Side-chain recognition of a Teredinibacter carrier domain by an antibody Fv

The target was a carrier domain-containing protein from Teredinibacter, possibly represented here by a single domain. The binder was an antibody Fv.

Target sequence: MSEVSVEQRLKELLLKLLEGSVNSDQLAYDTPLINGGLSIDSMVQLRLLNSMEEEFDIEVDDDDVEESVFQNLTTLANYVRSKL

Starting Fv: VH: QVQLVQSGAEVKKPGSSVKVSCKASGGSFRLYINSWVRQAPGQGLEWMGGIIGIDDKANYAQKFQGRVTITADESTSTAYMELSSLRSEDTAVYYCARTRLFLTRHPKNYWGRGTLVTVSS VL: DIQMTQSPSTLSASVGDRVTITCRASEGIGDDLAWYQQKPGKAPKLLIYKASFLKSGVPSRFSGSRSGTEFTLTISSLQPDDFATYYCQQYRYFPLTFGGGTKVEIK

The site centered on a helix running from Ser42 to Glu54, which offered hydrophobic side chains, the polar Asn50 and the basic Arg47. It extended into an acid-rich stretch from Asp57 to Glu67. Binder residues carry the prefix H: (heavy) or L: (light), target residues have none, and numbering is sequential along each chain. All structures and outcomes described here were computed, not measured. Each step was compared with the parent sequence, the best design up to that point.

Step 1. With H:p.Leu103Trp and L:p.Tyr93Phe, predicted binding was unchanged. In CDR-H3, tryptophan lay against Asn50 and Glu54 just as leucine had, so the larger ring found no new partner. The CDR-L3 swap gave up only a glancing contact with Glu19. The starting design remained the parent sequence.

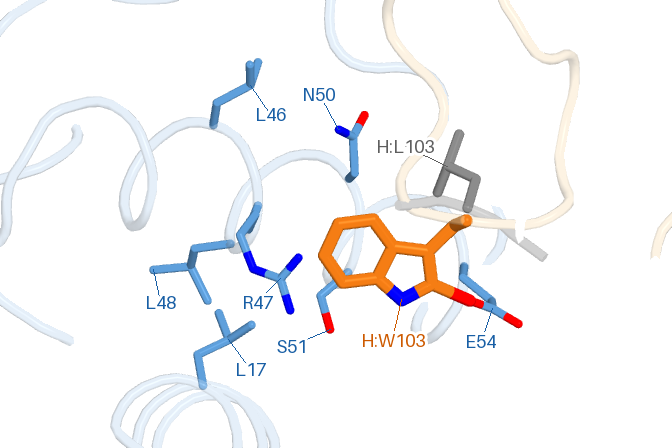
H:p.Leu103Trp near Asn50 and Glu54, with the old side chain in gray, the new one in orange and target residues in blue. Dashes in these pictures mark polar contacts in a single prediction; the discussion ignores those that don't recur across predictions.

Step 2. H:p.Ser28Arg was strongly disfavored by the calculation and was dropped. The CDR-H1 serine had rested against Asp62 and hydrogen-bonded to it, whereas the variant could not be placed reliably on the target. Arginine might seem suited to an acidic patch, but its bulk may have been hard to accommodate.

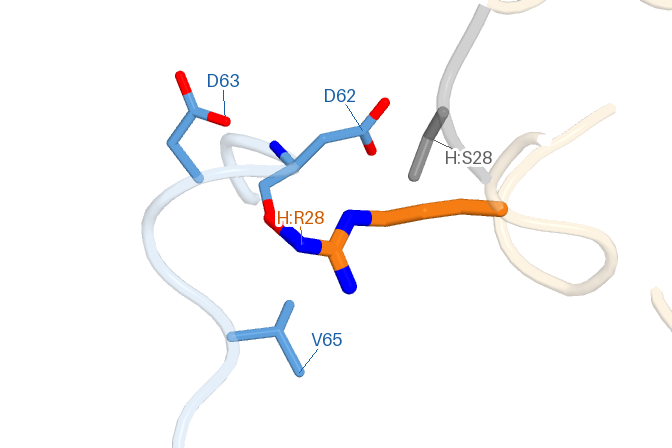
H:p.Ser28Arg with Asp62, Asp63 and Val65.

Step 3. The pair H:p.Leu31Phe and L:p.Asp32Thr was predicted to impair binding. In CDR-H1, phenylalanine exchanged leucine's contact with Val60 for Leu49, Val65 and Phe70, while nearby H:Ser28 lost its hydrogen bond. In CDR-L1, threonine could not replace the salt bridge to Arg47. That loss may have outweighed the added hydrophobic contact, though the swaps were not separated. Neither was kept.

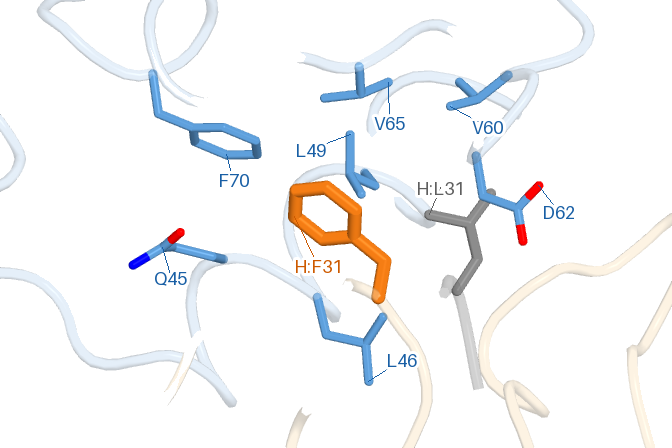
H:p.Leu31Phe among Leu49, Val60, Val65 and Phe70.

Step 4. H:p.Arg100Lys with H:p.Leu103Tyr made no appreciable difference to predicted binding, and the parent sequence stood. The CDR-H3 arginine had hydrogen-bonded to Asn50 and formed a salt bridge with Glu53, but lysine only grazed them. Tyrosine kept leucine's partners. Arginine's polar bonds therefore seemed dispensable in this combination.

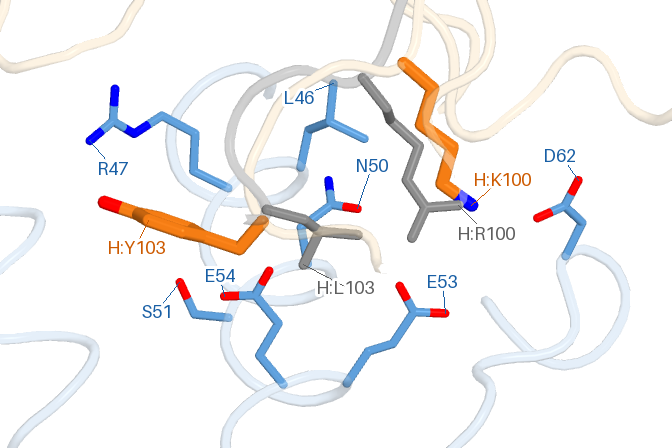
H:p.Leu103Tyr and H:p.Arg100Lys beside Asn50, Glu53 and Glu54.

Step 5. The calculation was indifferent to H:p.Arg30Val plus H:p.Ile52Leu, which were not retained. Valine replaced hydrogen bonds to Asp62 and the Val65 backbone with nonpolar contact at Val65. In CDR-H2, leucine kept Leu46 but let go of Ser42 and Met43. H:Leu31 gained Leu49 and Val65, perhaps in compensation.

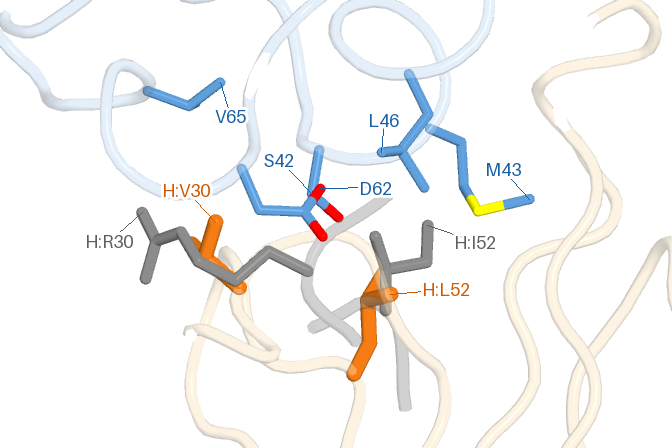
H:p.Ile52Leu and H:p.Arg30Val with Ser42, Met43, Leu46, Asp62 and Val65.

Step 6. After H:p.Leu31Lys and H:p.Thr104Ser, predicted binding was again level, so the parent sequence stayed. Lysine laid its aliphatic stem against Leu49 and Val65, hydrogen-bonded to the Val60 backbone and paired with Asp62. Against these gains, serine lost threonine's hydrogen bond to Glu54, and H:Arg105 lost its salt bridge with Asp57.

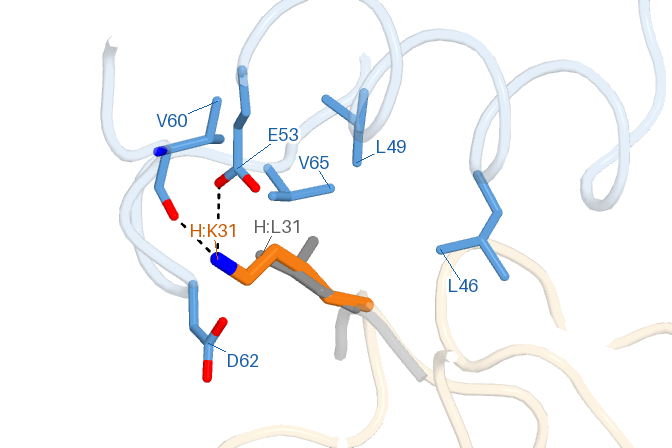
H:p.Leu31Lys near Leu49, Val60, Asp62 and Val65.

Step 7. H:p.Thr104Ala and L:p.Tyr93Leu were neutral in the calculation and were set aside. Alanine had no hydroxyl to offer Glu54, and leucine lost tyrosine's faint contact with Glu19. The Glu54 hydrogen bond apparently added little, as can happen when water competes for the same groups.

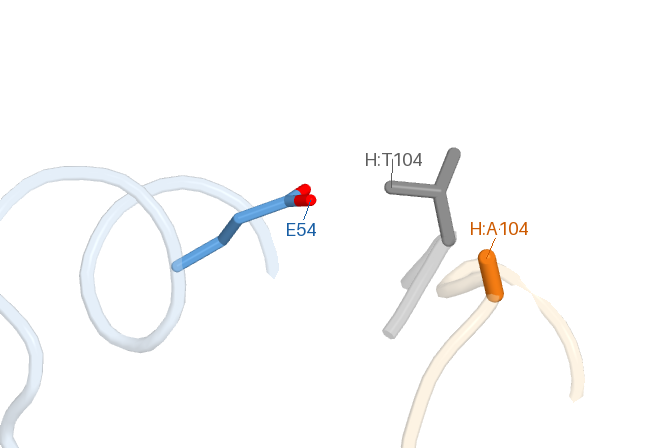
H:p.Thr104Ala beside Glu54.

Step 8. Predicted binding was reduced by H:p.Phe102Val with L:p.Asp32Trp, and both were discarded. The CDR-H3 phenylalanine had spanned Met43, Leu46, Arg47 and Asn50, of which valine reached only Asn50. Tryptophan touched Leu17 and Arg47 and hydrogen-bonded to Glu19, but forfeited the salt bridge. Either loss could have contributed.

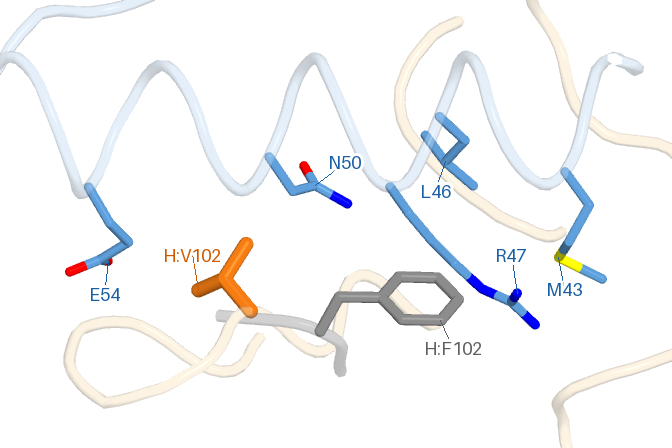
H:p.Phe102Val facing Met43, Leu46, Arg47 and Asn50.

Step 9. H:p.Phe102Val, now paired with L:p.Tyr91Phe, was also disfavored by the calculation and was not kept. Valine held only a backbone hydrogen bond to Asn50. The CDR-L3 swap merely moved a marginal contact from Met43 to Arg47. Together with the previous step, this suggested that the helix face needed the broad ring of H:Phe102, although that swap was never tested alone.

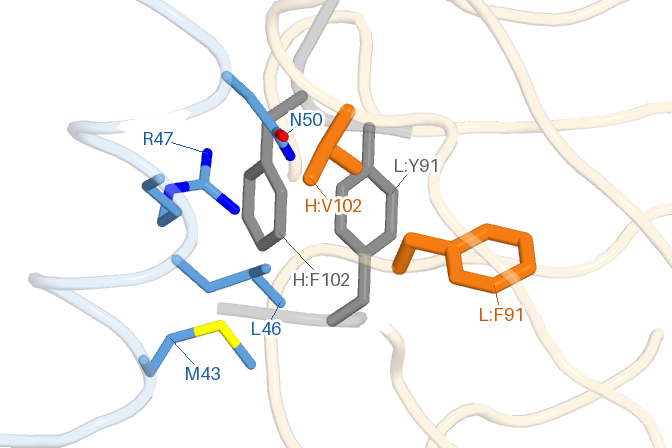
H:p.Phe102Val and L:p.Tyr91Phe with Met43, Leu46, Arg47 and Asn50.

Step 10. With H:p.Ile54Leu and H:p.Leu103Phe, predicted binding was improved, and both entered the parent sequence. The CDR-H2 leucine added Leu46 to isoleucine's contact with Gln45. Phenylalanine kept Asn50 but left Glu54 for Leu49 and Glu53, a shift that neither tryptophan nor tyrosine had made. H:Leu31 also gained Leu49 and Val65, and H:Arg100 paired with Asp62. Fuller coverage of the hydrophobic patch was a plausible cause, but neither swap could be credited alone.

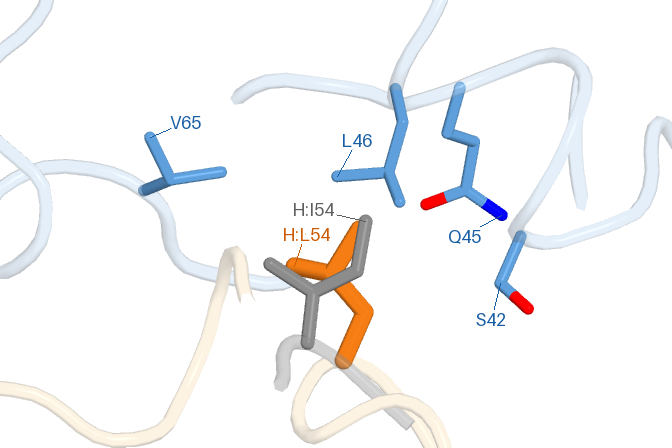
H:p.Ile54Leu beside Ser42, Gln45 and Leu46.

Step 11. H:p.Leu31Lys combined with H:p.Arg105Asn was predicted to impair binding severely and was rejected. H:Leu31 had by now been nestled among Leu46, Leu49, Asp62 and Val65, while H:Arg105 in CDR-H3 had engaged Asp57 and the Glu53 backbone. The variant yielded no trustworthy binding arrangement. Both the lysine and the loss of the Asp57 bridge had been tolerated in step 6, so the cause was uncertain. The more enclosed setting may have become less hospitable to a charge.

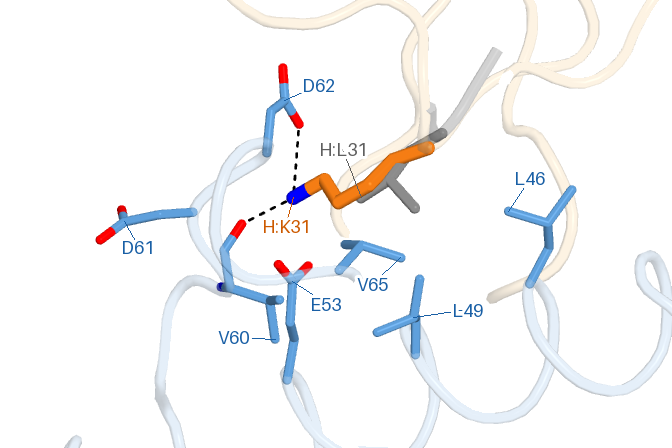
H:p.Leu31Lys with Leu46, Leu49, Asp62 and Val65.

Step 12. The single swap L:p.Arg92Tyr was favored by the calculation and was carried forward. The CDR-L3 arginine had formed a salt bridge with Glu19 but also sat close to the like charge of Arg47. Tyrosine preserved the backbone hydrogen bond to Arg47 and settled against that residue. Replacing repulsion with aromatic contact apparently outweighed losing both the Glu19 bridge and the one between H:Arg100 and Glu53.

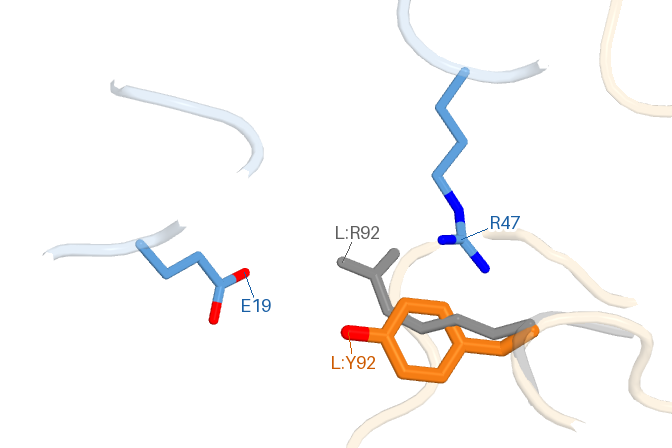
L:p.Arg92Tyr with Glu19 and Arg47.

Step 13. H:p.Tyr32Phe and L:p.Tyr93Trp left predicted binding unchanged and were not adopted. The CDR-H1 position only skimmed Asp62 with either ring. Tryptophan lay against Asp41 and Met43, where tyrosine had just brushed Met43 and Arg47, yet this added contact brought no evident benefit.

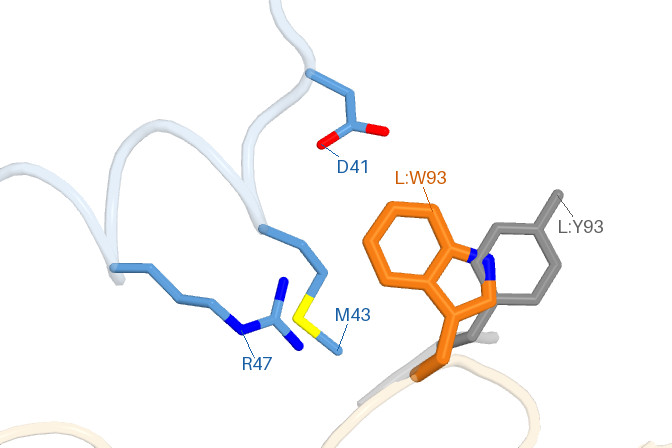
L:p.Tyr93Trp near Asp41, Met43 and Arg47.

Step 14. Predicted binding was sharply reduced by H:p.Arg30Tyr with H:p.Phe103Gln, so the parent sequence was retained. Tyrosine lost the hydrogen bond to the Val65 backbone. Glutamine hydrogen-bonded to Asn50 and Glu53 but abandoned Leu49, and both H:Leu31 and H:Leu54 came away from Leu46. Since H:Arg30 had been replaceable in step 5, weakened hydrophobic contact seemed the likelier cause, though the tyrosine could not be excluded.

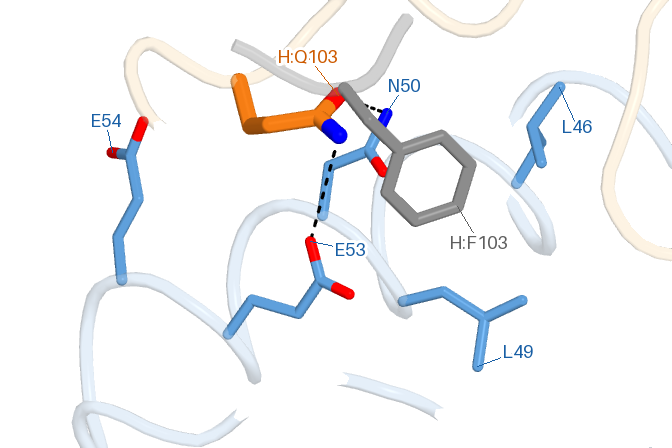
H:p.Phe103Gln with Leu46, Leu49, Asn50 and Glu53.

Step 15. H:p.Phe29Tyr and L:p.Asp32Glu were predicted to improve binding and joined the parent sequence. Glutamate kept aspartate's salt bridge with Arg47 and, being a methylene longer, also lay against that residue. The CDR-H1 position made no persistent target contact before or after. The visible gain was thus at Arg47, but an indirect effect of the tyrosine remained possible.

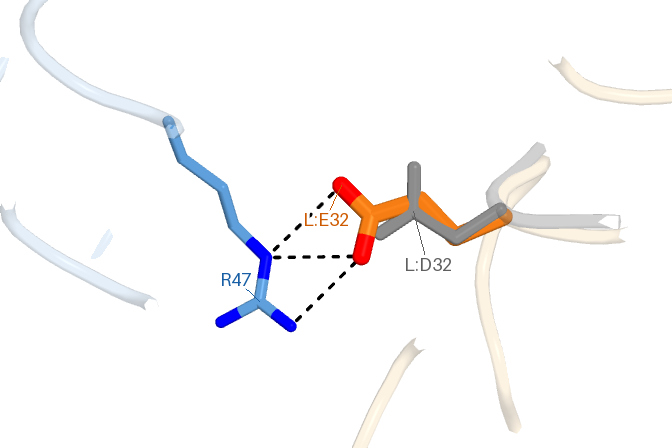
L:p.Asp32Glu beside Arg47.

Step 16. L:p.Tyr93Val had no clear effect on predicted binding and was not kept. Valine, like tyrosine, made only fleeting contact with Met43 and Arg47, consistent with a peripheral position that accepted side chains of very different sizes.

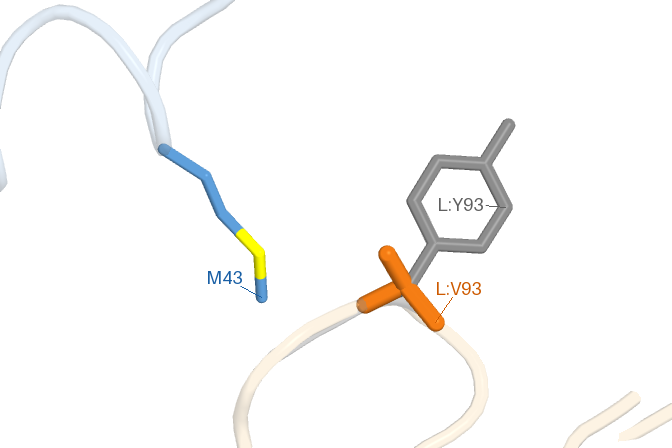
L:p.Tyr93Val near Met43.

Step 17. The calculation strongly disfavored H:p.Leu54Ser, which was discarded. Leucine had covered Ser42, Gln45 and Leu46, whereas serine made no lasting contact. CDR-H1 also shifted: H:Arg30 moved to Gln45, Glu66 and Glu67, while H:Ser28 and H:Leu31 lost contacts. This isolated swap suggested that a sizeable nonpolar side chain here helped hold the Fv in register.

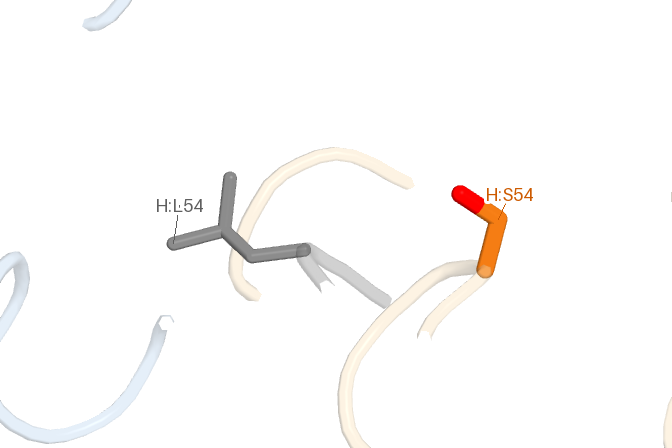
H:p.Leu54Ser with the old binder laid onto the new pose, where no target residue is close enough to be drawn.

The best design was that of step 15, carrying H:p.Phe29Tyr, H:p.Ile54Leu, H:p.Leu103Phe, L:p.Asp32Glu and L:p.Arg92Tyr. Its predicted binding was greatly improved over the start, and its interface was modelled with confidence.

Final Fv: VH: QVQLVQSGAEVKKPGSSVKVSCKASGGSYRLYINSWVRQAPGQGLEWMGGIIGLDDKANYAQKFQGRVTITADESTSTAYMELSSLRSEDTAVYYCARTRLFFTRHPKNYWGRGTLVTVSS VL: DIQMTQSPSTLSASVGDRVTITCRASEGIGDELAWYQQKPGKAPKLLIYKASFLKSGVPSRFSGSRSGTEFTLTISSLQPDDFATYYCQQYYYFPLTFGGGTKVEIK

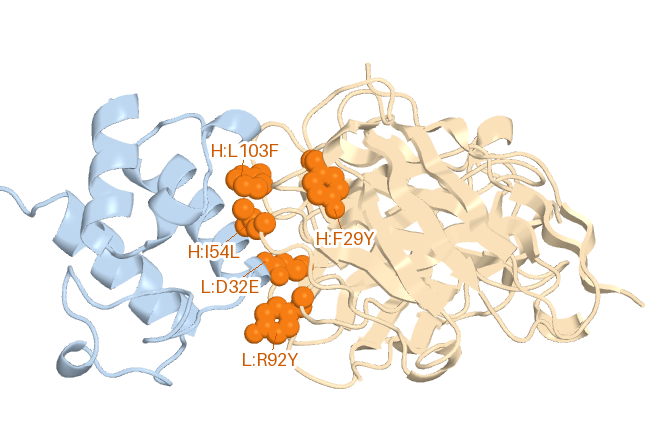
The final complex, with the target in pale blue, the binder in pale orange and side chains that differ from the start as orange spheres.

Overall, the predictions favored nonpolar coverage of Met43, Leu46 and Leu49, supplied chiefly by leucines at H:31 and H:54 and phenylalanines at H:102 and H:103, with H:Ile52 and L:Phe94 alongside. At Arg47 they favored an acid at L:32, with glutamate in the best design, and a neutral aromatic ring at L:92. Along the acidic edge, they preferred the small H:Ser28 to arginine and retained H:Arg105 opposite Asp57, while H:104 and L:93 were permissive.

The predictions argued against a positive charge beside Arg47 and a small polar residue at H:54. On the less direct evidence of paired swaps, they also argued against shrinking H:102, making H:103 polar or removing the acid at L:32.